# Substitutions in a nanobody against a Roseburia cyclophilin-like fold protein

We begin with a nanobody that, as modelled, rests its framework and binding loops against a short helix and neighbouring loops of its target, a cyclophilin-like fold protein from Roseburia.

Here is the target: MVRIQIANQTGTAEALLNDTVAARDFARRLPCTLVAVPVEDGYEAVTAKGCYDPMESVDHFASGDLVWSGGKLLFCARERAVRRPGGIMVIGHMKAGGASWQKLMGEKLSLAVIHETSRKGE

And the starting nanobody: QVQLVEYGGGSVQAGGYLRLSCVASGSTSSIKKTGWYRQAPGKERELVASISTSGTTYYADSVKGRFTISRDNAKNTVYLQMNSLKPEDTAVYYCAAAKRGSGGIKYWGQGTQVTVSS

Here is the predicted structure of the unmutated complex.
């Protein structure tokens, strides 16, 4: 799993990316900047369309999930069952201690991989 | 906890057919999806077809209309019927299974060779 930092001038938050093809493809394109704007299920940013593995799709997401679909990244603020053919890609999850991550949204965000020590996975 | 074994690989002439089977054993009740991947020499492994426990299927564009994935729950077996085979279908074919919410983690078979001669 890959740890990432999400930051603006007012604060930082962390997320863990999973081992899906879409998650690895997203991580490969970091560092990047994006703006996530309010939508019904949380905050959504435009991203590159990227690569994914259709076998890894799911039919639901939870609050704190990072969902990639069709060139968009959704920072989920609620739980929802998805009935779309082909499903969605949950690529990671916001760290629970970062409950204030929603306060960072709406401004330009810097996203980067966190390269850590041998204690990775504690 | 899940073991997958592929059967049915072999050599055929272009235009021929093969049927692959993937037999699952162990803790199979948690499997949500099963799929067939293939890897040709010098290329990355690619998803060919998948089937969910609800029967929803996916096919790569390169095999759509020629390959059919199906399942027999009583035998814990997933099949790949490969018709109208082309030399481009030559690869090692791998069965893979994913549990619900596994985050990209899969169980893998050892693979079976499929060779299509012109």
């Amino acid at each position: 799993m890959v740890r990432i930092q999400i930051a603006n001038q007012t604060g930082t938050a962390e997320a863990l990316l999973n081992d899906t093809v879409a998650a690895r493809d997203f991580a490969r394109r970091l560092p990047c900047t994006l703006v996530a704007v309010p939508v019904e299920d949380g905050y959504e940013a435009v991203t590159a369309k990227g690569c994914y593995d259709p076998m890894e799709s799911v039919d639901h997401f939870a609050s704190g999930d990072l969902v990639w679909s069709g060139g968009k990244l959704l920072f989920c603020a609620r739980e929802r069952a998805v009935r779309r053919p082909g499903g969605i890609m949950v690529i990671g999850h916001m760290k629970a201690g970062g409950a204030s991550w929603q306060k960072l949204m709406g401004e330009k965000l810097s996203l980067a991989v966190i390269h850590e020590t041998s204690r990775k996975g504690e | 906890q899940v073991q997958l074994v592929e059967y049915g690989g072999g050599s055929v002439q272009a235009g021929g057919y093969l049927r692959l089977s993937c037999v699952a054993s162990g803790s199979t009740s948690s499997i949500k999806k099963t799929g067939w991947y293939r890897q040709a020499p010098g290329k990355e492994r690619e998803l060919v077809a998948s089937i969910s426990t609800s029967g929803t299927t996916y096919y790569a564009d390169s095999v759509k209309g020629r390959f059919t994935i199906s399942r027999d729950n009583a035998k814990n077996t997933v099949y790949l019927q490969m018709n109208s085979l082309k030399p481009e279908d030559t690869a090692v074919y791998y069965c893979a299974a994913a549990k619900r919410g596994s985050g990209g983690i899969k169980y893998w078979g050892q693979g079976t060779q499929v060779t299509v001669s012109s």

Numbering runs sequentially along each chain, without an antibody scheme. Target Met55 sits among the binder's Lys33, Tyr37, Leu47 and Ser50, while target Pro54 meets binder Leu47 and Tyr58. Binder Tyr37 hydrogen-bonds to target Asp53, and binder Lys106 forms salt bridges with target Asp53 and Glu56.

Every structure and every effect on binding here is a computer's judgement of a predicted interface, never a measurement. We compare each mutant with the incumbent, the best design so far.

## Arginine 100 to lysine, glycine 103 to serine

This CDR3 mutant is a poorer predicted binder. Gly103 makes backbone hydrogen bonds with target Asp19 and Thr20, whereas serine only grazes the surface. Lys100 also drops arginine's faint contact with target Asp59. The lost bonds are the likelier cause, though neither substitution is isolated.

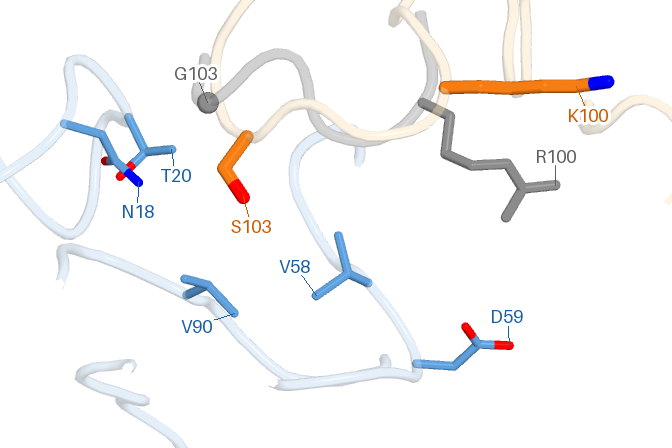
Glycine 103 to serine and arginine 100 to lysine, old side chains gray and new orange, with target Thr20, Val58 and Asp59 in blue. In every panel, a dashed line is a polar contact in that particular model; only those that persist from model to model count as bonds in the text.

## Glycine 103 to proline, glycine 104 to leucine

Here we get a comparable predicted binder, so the incumbent stays. Proline, which has no backbone amide hydrogen, loses the bonds to target Asp19 and Thr20. Leu104 settles against target Glu56, perhaps compensating.

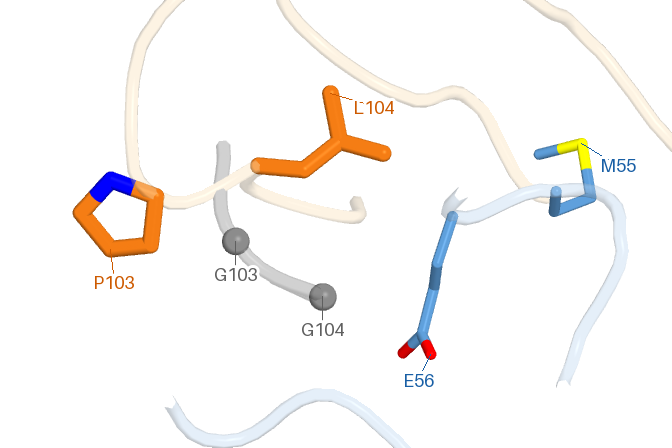
Glycine 103 to proline and glycine 104 to leucine near target Met55 and Glu56, with the old binder overlaid on the new pose.

## Glycine 35 to tryptophan, glycine 104 to arginine

The result is a far poorer predicted binder. Gly35 in CDR1 lies just beside target Met55, and Gly104 skims target Asp19, Thr20 and Glu56. The mutant cannot be placed reliably, so crowding by two large side chains is only an inference.

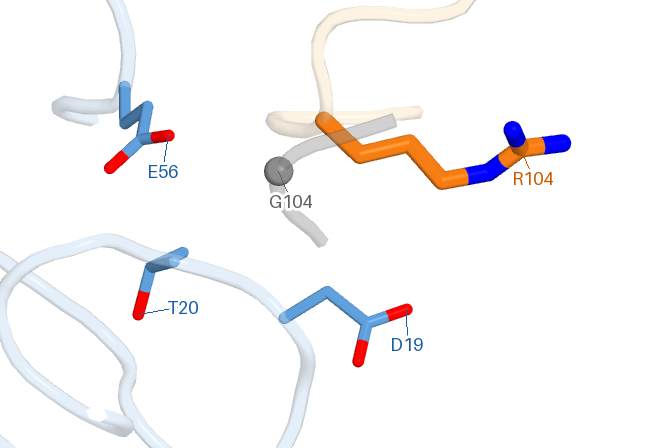
Glycine 104 to arginine, overlaid on the earlier pose, with target Asp19, Thr20 and Glu56.

## Glycine 35 to leucine, tyrosine 58 to alanine

This too is a far poorer predicted binder, with no dependable arrangement on the target. Leucine adds bulk beside target Met55, while alanine removes the CDR2 ring that rests on target Pro54. Either could be responsible.

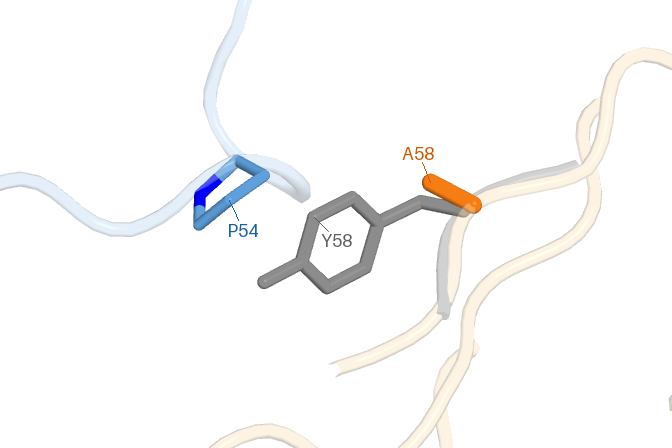
Tyrosine 58 to alanine, overlaid on the earlier pose, with target Pro54.

## Serine 50 to isoleucine, tyrosine 58 to histidine

These CDR2 substitutions give a poorer predicted binder. Ile50 reaches target Pro54 as well as Met55, and His58 keeps the Pro54 contact. Meanwhile, target Met55 loses binder Leu47 and gains binder Lys106. The branched isoleucine may disturb the fit even as it adds contact.

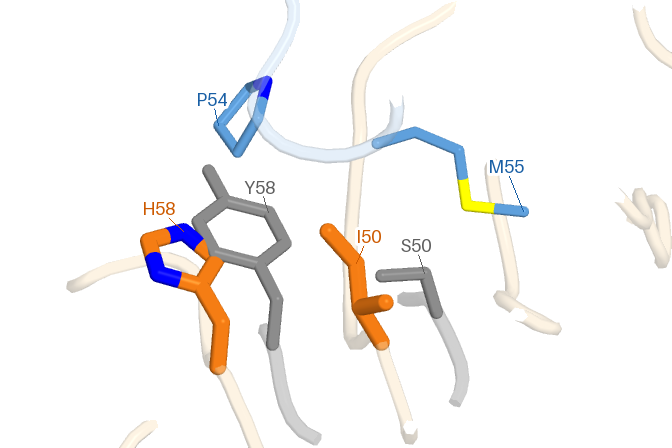
Serine 50 to isoleucine and tyrosine 58 to histidine, with target Pro54 and Met55.

## Lysine 32 to arginine, glycine 103 to tyrosine

This mutant is a better predicted binder and becomes the incumbent. Where Lys32 in CDR1 has no lasting contact, arginine hydrogen-bonds to the backbone of target Ser57. Tyr103 trades glycine's backbone bonds for packing against target Val58 and Val90, a nonpolar patch suited to a ring. Together these gains seem to outweigh Ser50's lost packing against target Met55.

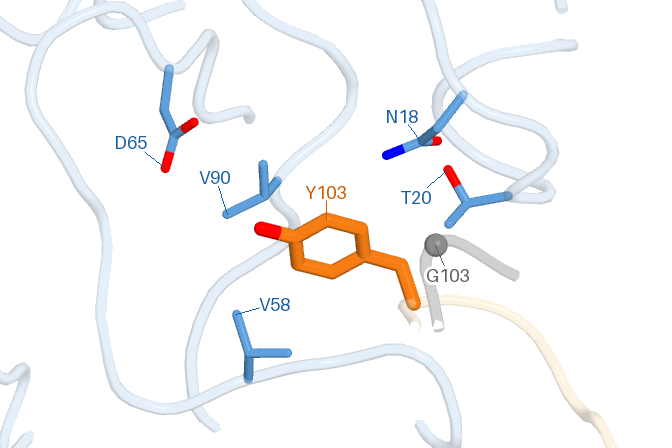
Glycine 103 to tyrosine, with target Thr20, Val58 and Val90.

## Arginine 100 to tyrosine, tyrosine 103 to leucine

As a predicted binder, this one is about level with the incumbent, which stays. Neither residue at position 100 holds the target. Leu103 keeps target Val58 and exchanges Val90 for Thr20, suggesting that an aliphatic side chain can also serve here.

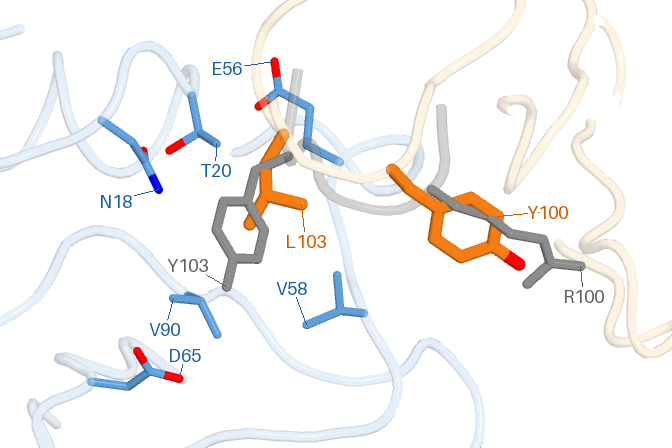
Arginine 100 to tyrosine and tyrosine 103 to leucine, with target Thr20, Val58 and Val90.

## Arginine 32 to tyrosine, threonine 34 to aspartate

We again have a similar predicted binder, and keep neither CDR1 substitution. Tyr32 replaces the hydrogen bond to target Ser57 with packing on target Val58, possibly an even trade. Position 34 still only brushes target Met55, which gains contact with binder Ser50 and Ala96.

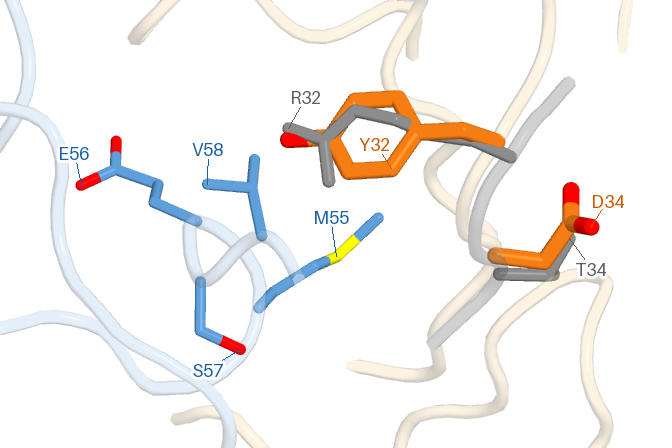
Arginine 32 to tyrosine and threonine 34 to aspartate, with target Met55, Ser57 and Val58.

## Glycine 35 to serine, alanine 97 to serine

The two serines make a far poorer predicted binder, whose placement is uncertain. Both original residues, in CDR1 and CDR3, lightly touch target Met55. Even small hydroxyl groups may be unwelcome so near that greasy side chain.

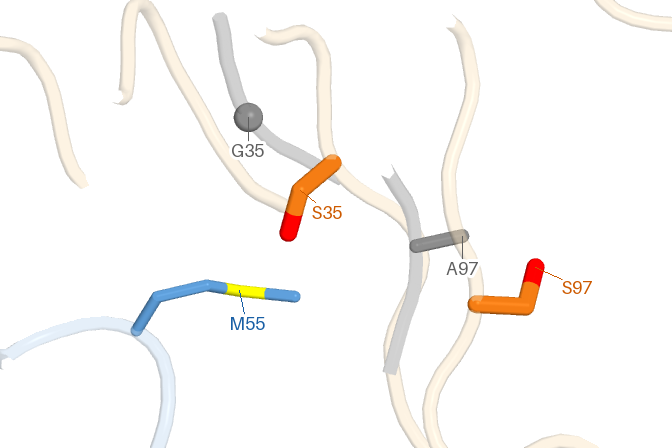
Glycine 35 to serine and alanine 97 to serine, with target Met55.

## Lysine 33 to tyrosine

This single CDR1 substitution yields a far poorer predicted binder. Lys33 lies against target Met55 and hydrogen-bonds to the backbones of target Pro54 and Ser57, plus the Ser57 side chain. No trustworthy complex emerges with tyrosine, whose rigid ring presumably cannot imitate a flexible chain tipped with an amine.

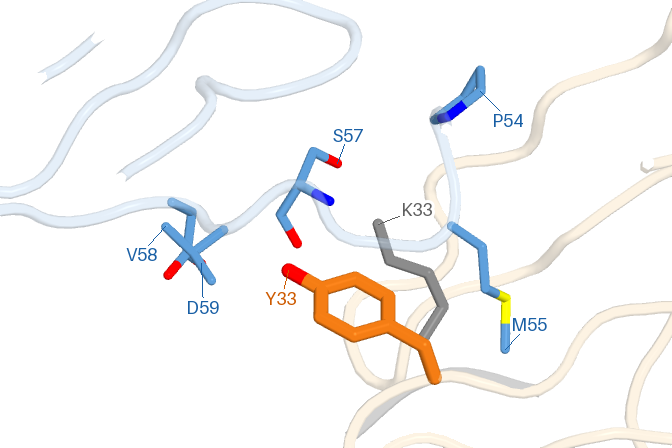
Lysine 33 to tyrosine, overlaid on the earlier pose, with target Pro54, Met55 and Ser57.

## Lysine 33 to serine, tyrosine 58 to aspartate

A poorer predicted binder comes of this pair. Ser33 replaces lysine's network with a bond to the backbone of target Met55, while Asp58 still meets target Pro54. Binder Arg32 and Lys106 gain packing on target Glu56, and binder Ser50 on target Met55, apparently too little to compensate.

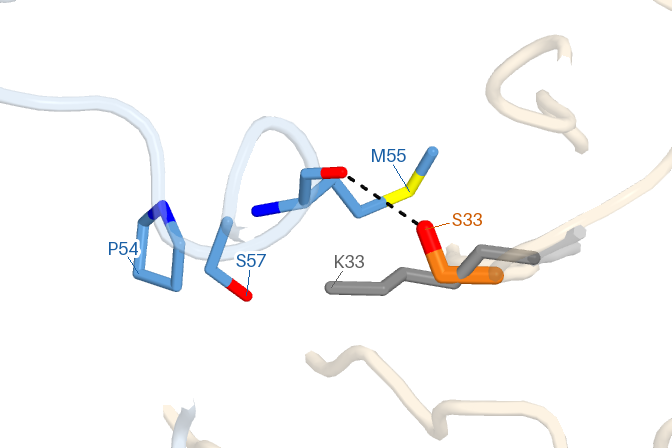
Lysine 33 to serine, with target Pro54, Met55 and Ser57.

## Alanine 98 to glycine, tyrosine 103 to phenylalanine

This CDR3 mutant is a far poorer predicted binder, lacking a reliable position. It loses a methyl group near target Met55 and the hydroxyl of the ring covering target Val58 and Val90. Since leucine is tolerated at 103 without a hydroxyl, loop loosening by glycine is plausible, but unproven.

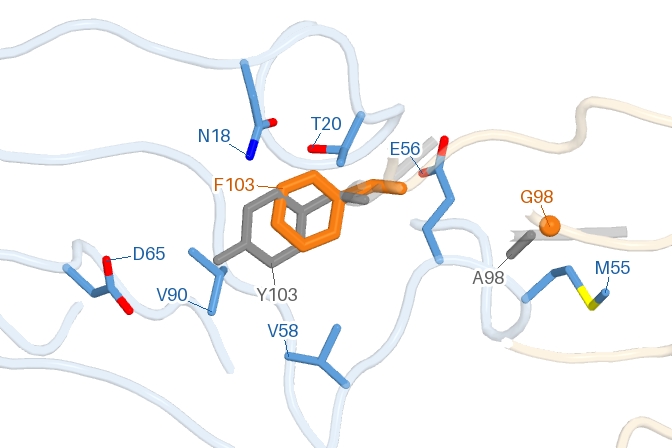
Alanine 98 to glycine and tyrosine 103 to phenylalanine, with target Met55, Val58 and Val90.

## Alanine 96 to aspartate, isoleucine 105 to valine

Together these produce a far poorer predicted binder that cannot be confidently placed. In the incumbent's CDR3, Ala96 grazes target Met55 and Ile105 leans against it. A charge beside the methionine could be costly, as could shortening its hydrophobic neighbour.

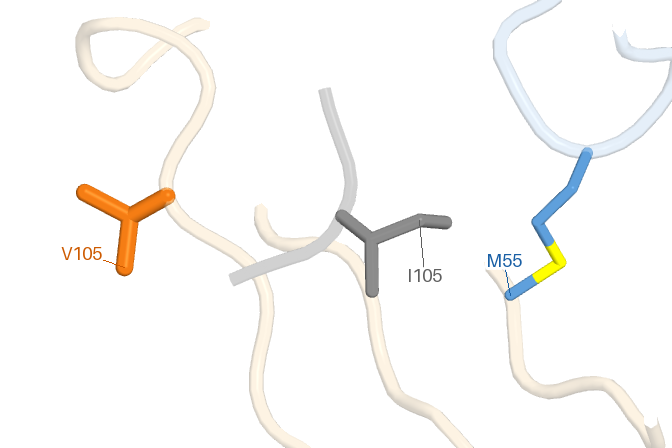
Isoleucine 105 to valine, overlaid on the earlier pose, with target Met55.

## Glycine 104 to tryptophan

With this substitution we have a better predicted binder and a new incumbent. Glycine scarcely reaches target Thr20 and Glu56, but tryptophan spreads across target Met1, Asn18, Asp19 and Thr20. That broad coverage probably explains the gain. Binder Tyr103 also shifts from target Val90 to Thr20 and Glu56, and binder Arg32 adds a bond to the backbone of target Met55.

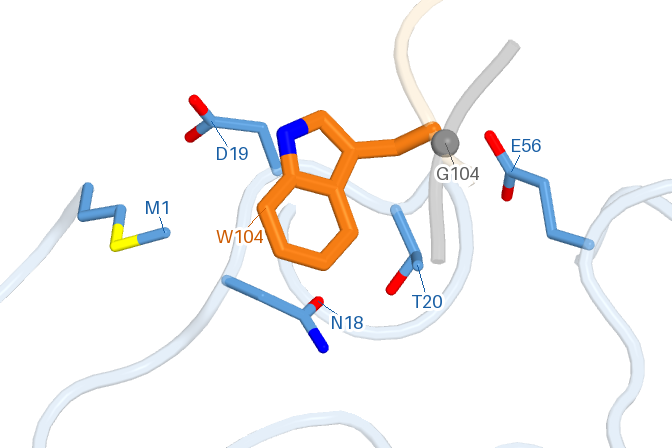
Glycine 104 to tryptophan, with target Met1, Asn18, Asp19 and Thr20.

## Serine 50 to arginine, tyrosine 58 to threonine

Here the mutant is a far poorer predicted binder, without a convincing fit. A long, charged side chain replaces a small one beside target Met55, and target Pro54 loses its aromatic partner. Both may contribute.

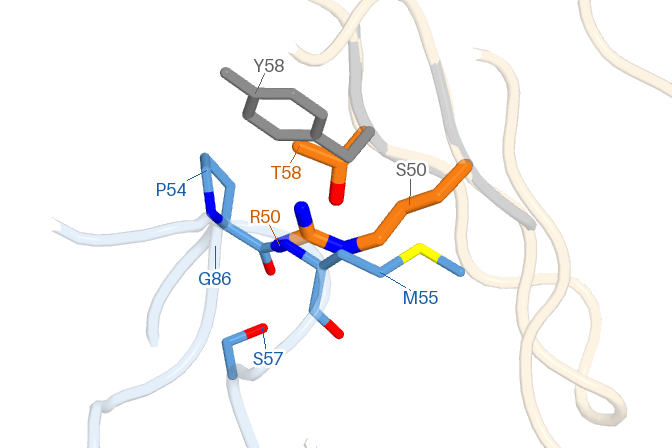
Serine 50 to arginine and tyrosine 58 to threonine, overlaid on the earlier pose, with target Pro54 and Met55.

## Glycine 35 to isoleucine, tryptophan 104 to serine

What results is a far poorer predicted binder, its position unresolved. Serine removes the ring covering target Met1 and Asn18 through Thr20. Earlier designs dock without that ring, however, so crowding of target Met55 by Ile35 is also suspect.

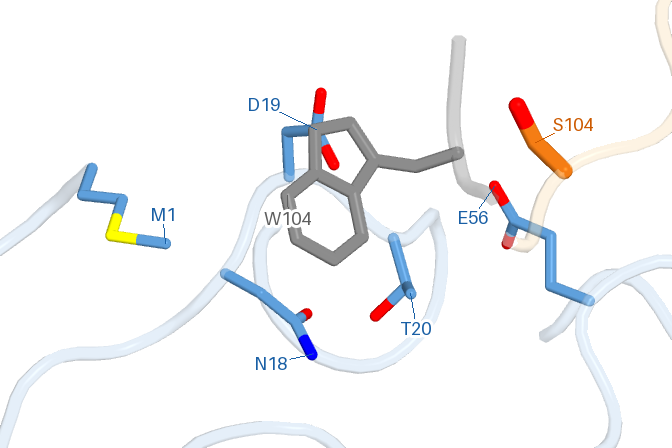
Tryptophan 104 to serine, with target Met1, Asn18, Asp19 and Thr20.

## Isoleucine 105 to aspartate

This mutant is a far poorer predicted binder. In the current incumbent, Ile105 has no persistent target contact, and aspartate makes none either. Binder Arg32 loses its bond to target Met55 and binder Tyr103 leaves target Glu56, while binder Ser50 regains target Met55. These indirect shifts do not clearly explain so large a drop.

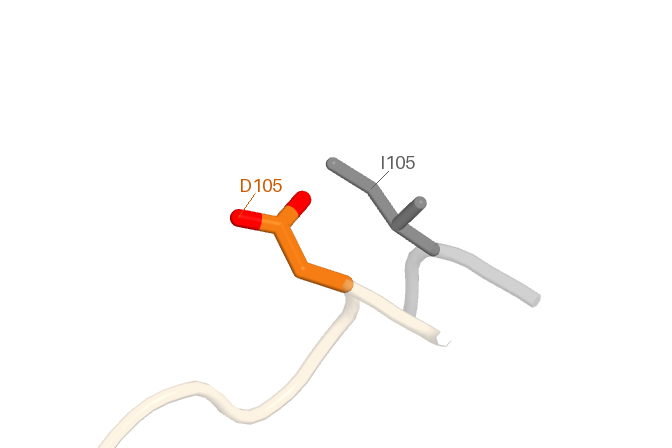
Isoleucine 105 to aspartate, with no target residue close enough to draw.

## Alanine 96 to threonine

Threonine here makes a far poorer predicted binder, with no credible placement. Ala96 sits at the edge of target Met55. As with the earlier aspartate, a larger, more polar side chain seems not to fit.

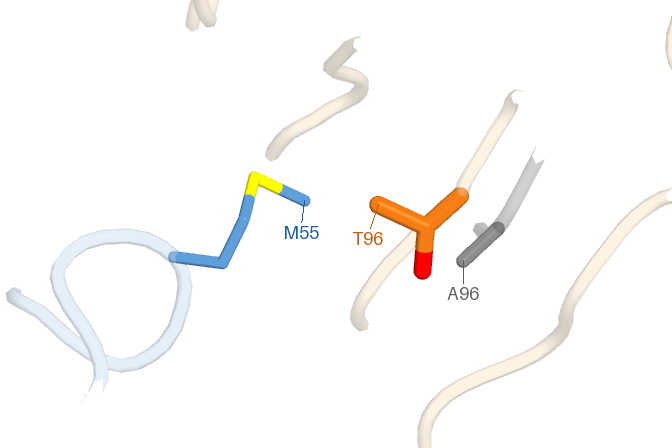
Alanine 96 to threonine, with target Met55.

## Threonine 28 to valine, isoleucine 105 to aspartate

This pair gives a better predicted binder, and both substitutions are kept. Neither position 28, in CDR1, nor 105 steadily touches the target, before or after. Binder Tyr103 returns from target Thr20 and Glu56 to Val90, and binder Arg32 loses its bond to target Met55. The contacts do not explain why adding Val28 reverses the outcome of Asp105 alone.

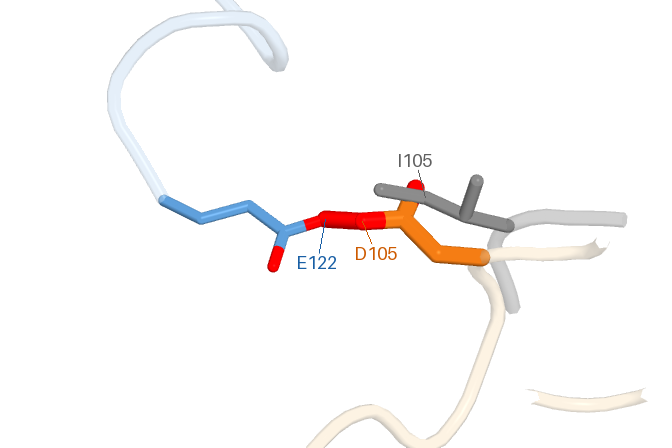
Isoleucine 105 to aspartate, with target Glu122.

## The substitutions carried forward

The best design overall carries Val28, Arg32, Tyr103, Trp104 and Asp105. It is a far better predicted binder than the start, though confidence in its modelled interface is moderate.

Here is its sequence: QVQLVEYGGGSVQAGGYLRLSCVASGSVSSIRKTGWYRQAPGKERELVASISTSGTTYYADSVKGRFTISRDNAKNTVYLQMNSLKPEDTAVYYCAAAKRGSYWDKYWGQGTQVTVSS

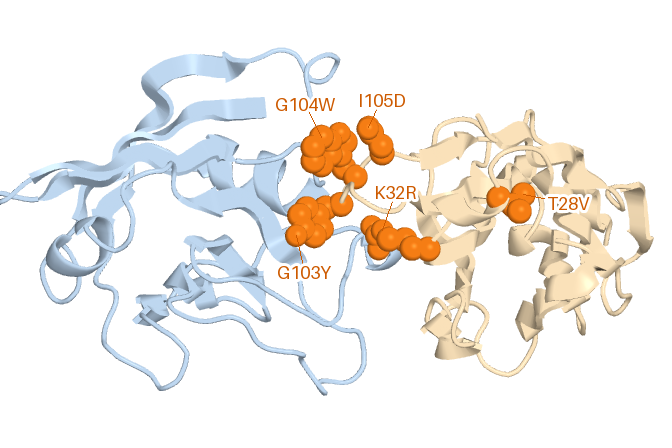
The whole final complex, target pale blue and binder pale orange, with side chains that differ from the start as orange spheres.

So what does this target want? The predictions favor a close fit around its Pro54 and Met55, supplied by binder Tyr37, Leu47 and Tyr58. They favor long, basic side chains nearby: binder Lys33 and Arg32 bonding to the target's backbone, and Lys106 pairing with its Asp53 and Glu56. In CDR3, they favor tyrosine or leucine at 103 over target Val58, and tryptophan at 104 across the target's Asn18 loop.

The predictions argue against replacing binder Lys33, and against adding bulk or polarity beside target Met55. That means keeping binder Gly35, Ser50 and Ala96 small, although among these only position 96 is tested alone. Val28 and Asp105 are favored as a pair, and offer no chemical rule to take elsewhere.